Q: A tryptophan, the largest of the side chains, sits on a helix at this site. The target is a bacterial family 2 glycosyl transferase, and the design is a 65-residue minibinder. What are its variants judged on?

Target sequence: MKQTVLPNKIIIGDDSPNDETEEWIKIFKQKQTVEIEYIHNRPSLKQAANVEMLMQRVETDYLLLLHDDDYLLQNALEDLLQLMFENPEIDVAFGKQYIVDQNGVINEKGSVFLNQSYLRSSSYENKILNPLHVALNQQLPSNSFLLRTSLAKEVHYDFEVEAGDAIDFMFCLNLAKANARFRYADKFISAYRHSANSVSTNGTVAYDAYKLVEQLSIPGIDNQQLQKEFLCKKAPGAVVEALKKKNRKDALRIYFSEYHRNKILTFGGIKRGIMVLFGKSFLLL

Starting binder: PDWGPGRMTPAQAEEAIDQLDRDADKPADRPRVDLTIVIADPADSGNEESVTRLLALLLRIRARR

The two are predicted to dock like this:
């Protein structure tokens, strides 16, 4: 299956500690007419700095970010570019993702649930979207979206220290704070391959995202309601994950906050209360 | 066991690319757009896994119906 249009260039930032990818790319580049730029970071730049370095090197009007564990469907570039060309004022075009297992088999029910959970449905197709609604509902996937290069360079991606494990969320939030013009195509664009070693499995993404959003000063009642809903949604996970970071003070503060107080007397709330009391995230009930 | 989409040796990758080039539409026949694909390959990826995923991405860009 091939893309129906071709990119002008591919830029690869390799953060790995060895030369196997570099040697393979030398062979592959000789066979391609699409320009391929390969950069091997030694020492490793880490995720955010690697992406930032790559984005700053882009000279085309548009860019598309991929991680090496995802792939594009055949019509992805055409579908996203058509949306941008039909609406030349937009900054970001995105669509739906399939979930695939380690064998490449599509999890159809999981894919439907994923996209519905992130409000990627026909009701949002090709509409003007509130940028904070996109960010605070996590509608934008972490990769496989088309982005205007000038906006990427203005917003930057080099905030790994501030973002902790919520790097991708912070980038989308920063796009929204820059008033990025988002547009959704109700089409499958990419496939997400599940990995057991991902940051989402072992990280503190909910806690880090909670802290980022908690600090926002957002004008407008509708936007403040979006902020409140996000904090309520993340608060249970943020309590547990604050304990993983050994920040008992934050865990206690979030546990009794207005965003968690109506959950204290639930089974989950009682369990989290016991965890905060002992300062541990591993208590079993 | 098979050669699932997640794994390929350098020699197999070279032959697969050569076969695609023999059978594919030439890139000059498809519209080019003012677009750069940015691929961030994380430090904690296995080398074999990273190379195989990169190849799978590039083959899907060039794969034929």
């Amino acid at each position: 299956m091939k893309q129906t249009v071709l990119p002008n260039k591919i830029i690869i930032g390799d953060d790995s500690p060895n030369d196997e990818t570099e040697e393979w790319i030398k062979i592959f580049k000789q066979k391609q007419t699409v320009e391929i730029e390969y950069i091997h970071n030694r020492p490793s730049l880490k995720q955010a700095a690697n992406v930032e370095m790559l984005m700053q090197r882009v000279e085309t009007d548009y860019l598309l970010l991929l991680h090496d564990d995802d792939y594009l469907l055949q019509n992805a570039l055409e579908d996203l570019l058509q949306l941008m060309f039909e609406n030349p004022e937009i900054d970001v075009a995105f669509g739906k993702q399939y979930i695939v297992d380690q064998n490449g088999v599509i999890n159809e029910k999981g894919s439907v649930f994923l996209n519905q959970s992130y409000l990627r449905s026909s009701s949002y197709e090709n509409k003007i979207l509130n940028p904070l609604h996109v960010a605070l509902n996590q509608q934008l996937p972490s990769n496989s979206f088309l982005l205007r290069t000038s906006l990427a360079k203005e917003v930057h991606y080099d905030f790994e220290v501030e973002a902790g494990d919520a790097i991708d969320f912070m980038f989308c939030l920063n796009l929204a704070k820059a008033n990025a013009r988002f547009r959704y195509a109700d089409k499958f664009i990419s496939a997400y391959r599940h990995s057991a070693n991902s940051v989402s499995t072992n990280g503190t993404v909910a806690y880090d995202a909670y802290k980022l959003v908690e600090q926002l000063s957002i004008p407008g009642i509708d936007n403040q309601q979006l902020q409140k809903e996000f904090l309520c949604k993340k608060a249970p996970g943020a309590v547990v994950e604050a304990l993983k970071k050994k920040n008992r003070k934050d865990a206690l503060r979030i546990y009794f906050s207005e965003y968690h107080r109506n959950k204290i007397l639930t089974f989950g709330g009682i369990k989290r209360g016991i965890m905060v009391l002992f300062g541990k995230s591993f208590l079993l009930l | 066991p098979d050669w699932g989409p997640g794994r390929m040796t350098p020699a197999q990758a070279e032959e697969a690319i050569d076969q695609l080039d023999r059978d594919a539409d030439k890139p000059a026949d498809r519209p080019r757009v003012d677009l750069t694909i940015v691929i961030a390959d994380p430090a904690d990826s296995g080398n074999e896994e990273s190379v195989t995923r990169l190849l799978a991405l590039l083959l899907r860009i060039r794969a034929r119906r």

A: Structures and outcomes alike are computed, so each verdict describes how good a modelled interface looks, with no experiment behind it. Every step is compared with the current lead, the best design so far.

Q: What does A28→D do to the starting binder?

A: It ranks better and becomes the current lead. The start cannot be placed on the target with confidence, and the new D28, in a binder loop, only brushes target L6. The contacts don't explain the gain.

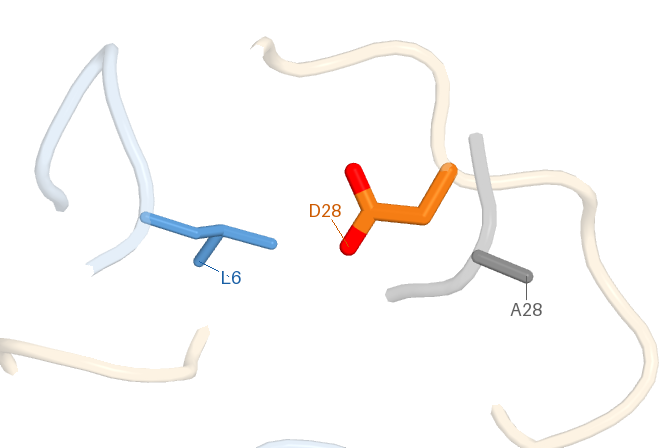
A28→D near target L6, with the old binder laid onto the new pose, the old side chain gray, the new one orange and the target blue. Here and below, any dashes link polar atoms that lie close in one sampled model; the text goes by what most predictions agree on, which may be fewer bonds.

Q: What about R60→T and R62→V together?

A: The pair scores far above the current lead, and both mutations are kept. They lie in the binder's second helix. R60 rested against target Y71; T60 keeps that contact, adds packing and a hydrogen bond to the backbone of target L72, and bonds through its own backbone to target Q3. R62 lay against target F28 and Q32 and bonded to the backbone of K31, whereas V62 just grazes a largely nonpolar target patch including I10, F28 and V34. Short, uncharged side chains may seat the helix better, but neither mutation can be credited alone.

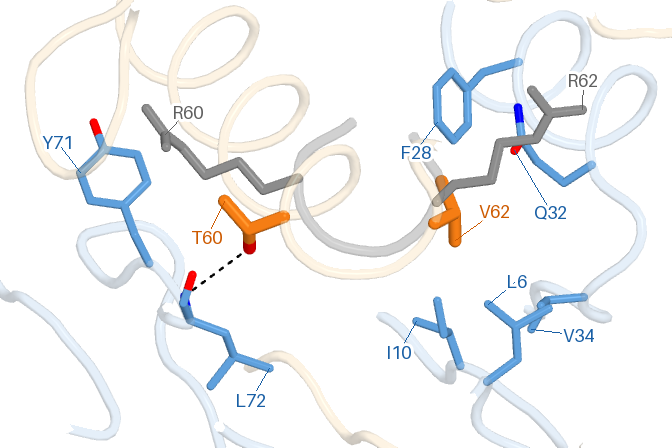
R60→T and R62→V among target L6, I10, F28, Q32, V34, Y71 and L72.

Q: And R53→K, in the same helix?

A: It ranks about level, so R53 stays. Arginine forms salt bridges with target D68 and D69 but sits near the positive target R193. Lysine keeps only the D69 bridge, so lost attraction and relieved repulsion may cancel.

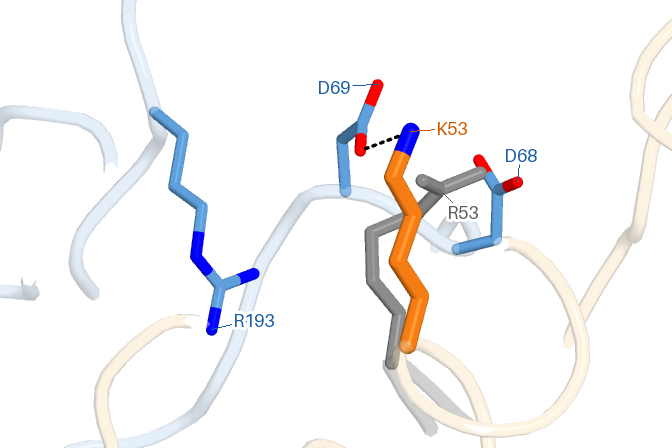
R53→K beside target D68, D69 and R193.

Q: How does D21→G fare in the first helix?

A: This is a better predicted binder, and it carries forward. D21 made a salt bridge with target K31, which glycine hardly reaches. However, binder E14 and I17 now meet target W24, the tryptophan you mention, and I17 also meets target F28. Giving up the bridge may let the helix settle onto these aromatic rings, though binder R32 and L58 lose some contact.

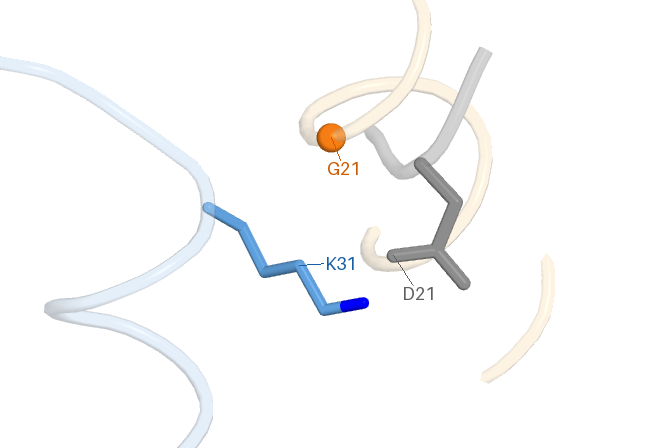
D21→G next to target K31.

Q: What comes of D41→V with P42→S?

A: The score is essentially unchanged, and neither is kept. Binder D41, on the strand, pairs its backbone with target G13 and D15 while lying near the like charges of target D14 and D68. Valine preserves the pairing and rests against both aspartates. In the following binder loop, S42 replaces proline's packing against target D68 with a backbone hydrogen bond.

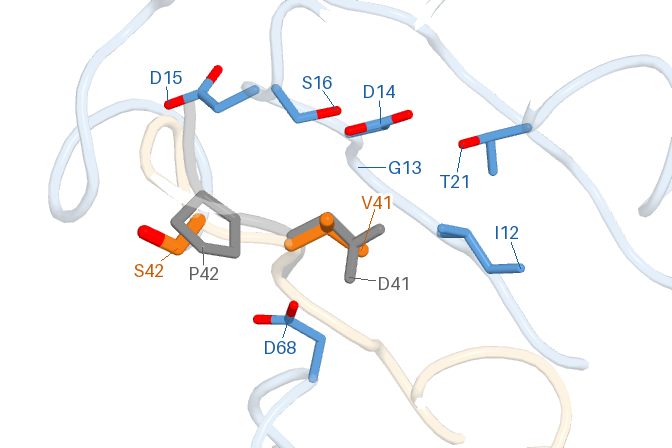
D41→V and P42→S with target G13, D14, D15 and D68.

Q: And D41→V alone?

A: It also ties with the current lead and is set aside. The backbone bonds to target G13 and D15 persist, and removing the negative charge brings no evident benefit.

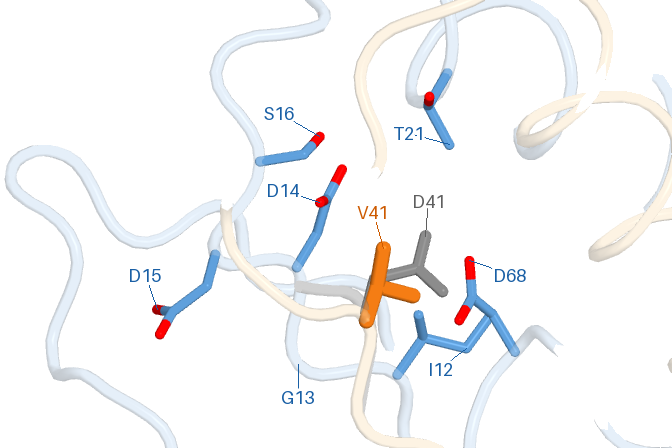
D41→V facing target G13, D14, D15 and D68.

Q: What happens with R32→L?

A: The variant is expected to be a weaker binder. R32, in the loop before the binder's strand, lies against target L6 and V34 and hydrogen-bonds to T33. Leucine retains only the L6 contact, and the binder's first helix loses some packing too. Arginine's reach and polar tip both appear useful.

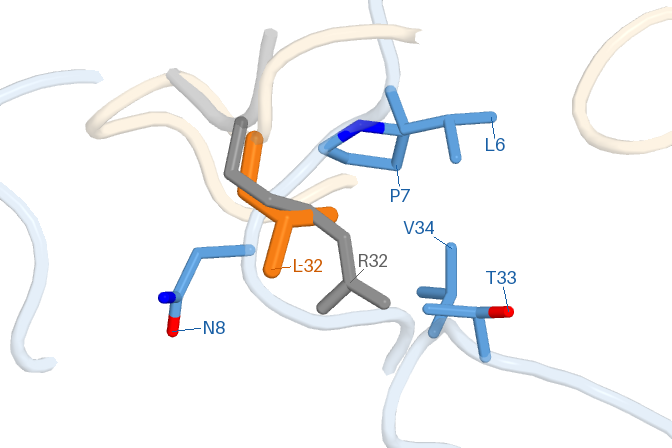
R32→L near target L6, T33 and V34.

Q: Does reversing the charge with D41→R change the ranking?

A: Hardly at all, so D41 remains. Arginine keeps the backbone pairing, forms salt bridges with target D14 and D68, and hydrogen-bonds to target S16 and T21. Since negative, nonpolar and positive side chains rank alike, this position probably contributes through its backbone.

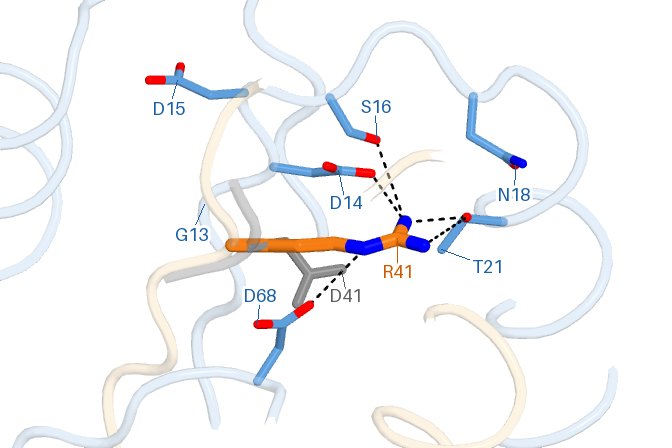
D41→R among target D14, S16, T21 and D68.

Q: Where does G46→S land?

A: Far below the current lead. Binder G46, in the loop after the strand, skims target S16, N18, E20 and T21. Serine holds no lasting contact, the pose shifts, and binder R30 lets go of target Q3, T4 and L6. The loop may need glycine's small size or its unusual backbone angles.

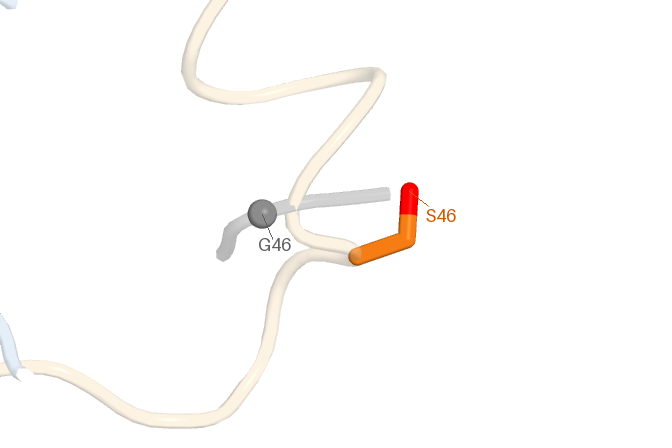
G46→S, with the old binder laid onto the new pose and no target residue close enough to draw.

Q: How about A40→G, on the strand?

A: That makes a much poorer predicted binder. Alanine's backbone pairs with target L66, whereas glycine has only faint contact with target D15 and S16. The binder moves, and its E14 and I17 leave target W24. Glycine's flexibility plausibly unsettles the strand.

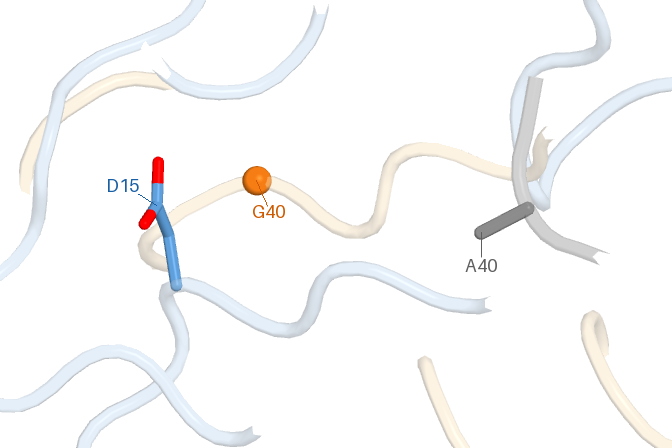
A40→G near target D15, with the old binder overlaid on the new pose.

Q: What does R30→N give?

A: A design that ranks far worse. This binder loop arginine bonds to the backbone of target Q3 and lies along T4 and L6. Asparagine does the same and also touches target K2, so the contacts leave the drop unexplained.

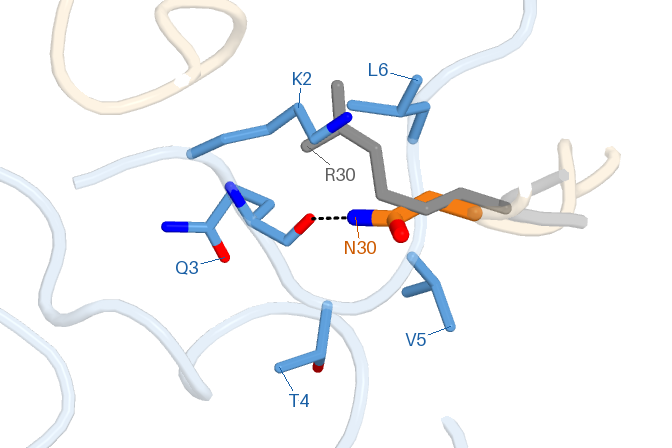
R30→N alongside target K2, Q3, T4, V5 and L6.

Q: And A40→M?

A: It scores on a par with the current lead and isn't adopted. Methionine keeps the backbone bond to target L66, adds another to D68, and reaches target Q47, V51 and H67. Alongside the glycine result, this suggests that holding the strand's shape matters more than extra bulk.

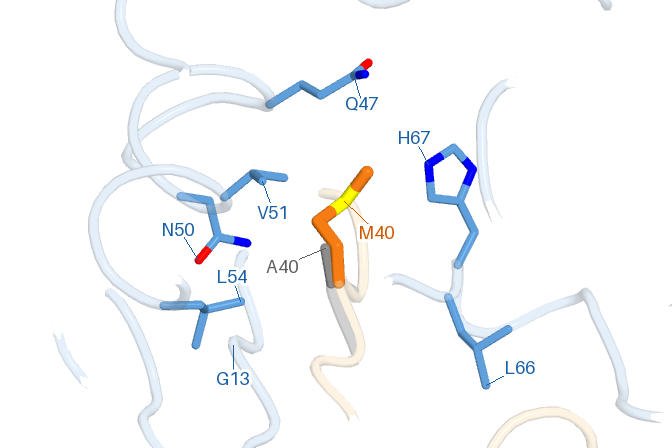
A40→M with target Q47, V51, L66 and H67.

Q: How does L20→F compare?

A: It is far inferior by the score. Both side chains contact target F28, K31 and Q32 from the binder's first helix, but with phenylalanine, binder E14 loses target W24 and binder I17 loses target F28. The rigid ring may prop the helix away from them.

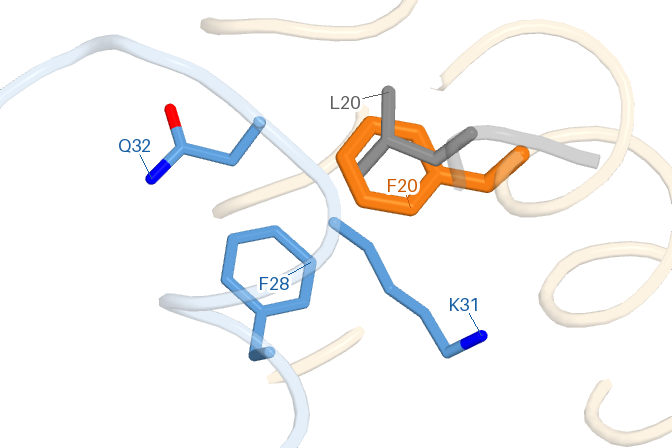
L20→F against target F28, K31 and Q32.

Q: What about the same swap on the strand, L35→F?

A: The ranking barely moves, and leucine stays. Phenylalanine keeps target P7, Y62 and L77 while trading L63 and L146 for L6 and L81. Backbone pairing with target K9 goes, as do binder D34's bonds to target D61 and Y62, but contacts appear at target D68 and D69. This nonpolar patch seems to accept either side chain.

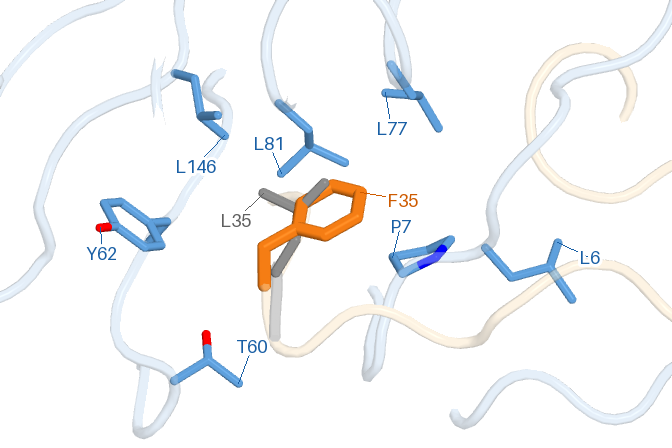
L35→F among target L6, P7, Y62, L77, L81 and L146.

Q: And its neighbour, T36→M?

A: Here the prediction is for a much weaker binder. T36 touches target K9, I11 and V58, hydrogen-bonds to T60, and pairs its backbone with Y62 and L64. Methionine reaches toward target L54 and M55 and pairs with L64 and L66 instead. The pose shifts and the binder's first helix loses aromatic contacts, suggesting that the small, polar threonine keeps the strand in register.

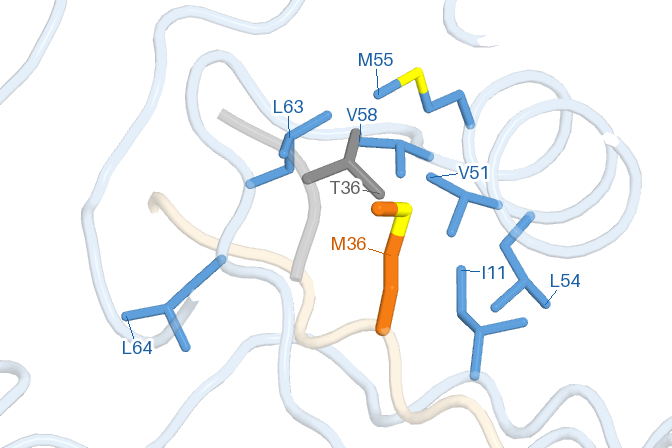
T36→M near target I11, L54, M55, V58 and L64, with the old binder laid onto the new pose.

Q: What follows from G4→D?

A: It scores above the current lead and is kept. Either residue, in the binder's opening loop, only grazes target Y71. Binder R30 now touches target K2, although their charges are alike, so the contacts offer no clear reason for the gain.

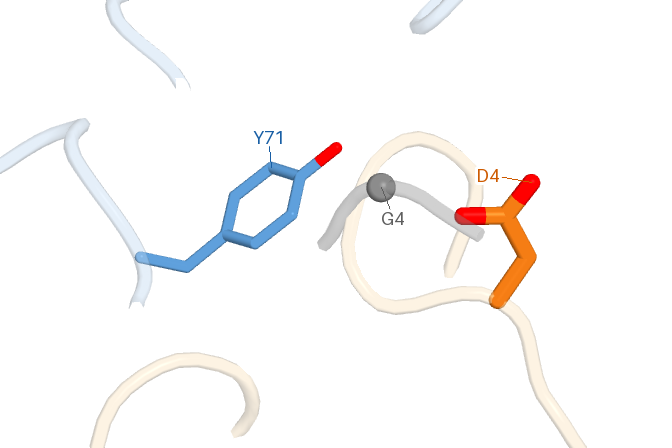
G4→D near target Y71, with the old binder overlaid on the new pose.

Q: Which design is best overall?

A: The one carrying G4→D, D21→G, A28→D, R60→T and R62→V. It ranks far better than the start, and its predicted interface is confident.

Final binder: PDWDPGRMTPAQAEEAIDQLGRDADKPDDRPRVDLTIVIADPADSGNEESVTRLLALLLTIVARR

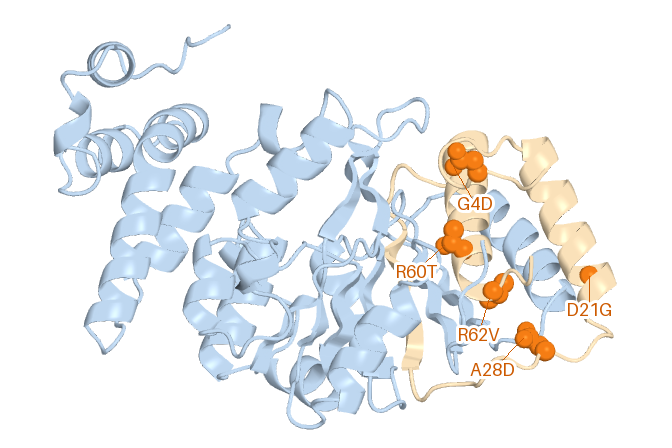
The whole final complex, with the target pale blue, the binder pale orange and side chains that differ from the start as orange spheres.

Q: So what does this target want from a binder?

A: The predictions favor a binder strand, L35 to D41, whose backbone pairs with the target strands around I11 and L64, with nonpolar side chains at binder positions 35 and 37 to 39. They prefer threonine at 36, accept alanine or methionine at 40, and tolerate varied chemistry at 41. In the flanking loops they favor arginine at 30 and 32 and glycine at 46.

The binder's helices cover target W24 and F28, using E14, I17 and L20 from the first, with glycine at 21, and nonpolar V51, L55, L58 and L59 from the second. Binder T60, by target Y71 and L72, and V62 are jointly preferred over arginines. Aspartates at binder positions 4 and 28 help for unclear reasons.

The predictions disfavor glycine at 40, serine at 46, phenylalanine at 20, methionine at 36 and the shorter replacements for R30 and R32. Extra contacts alone, as with R41 or M40, don't make a better predicted binder.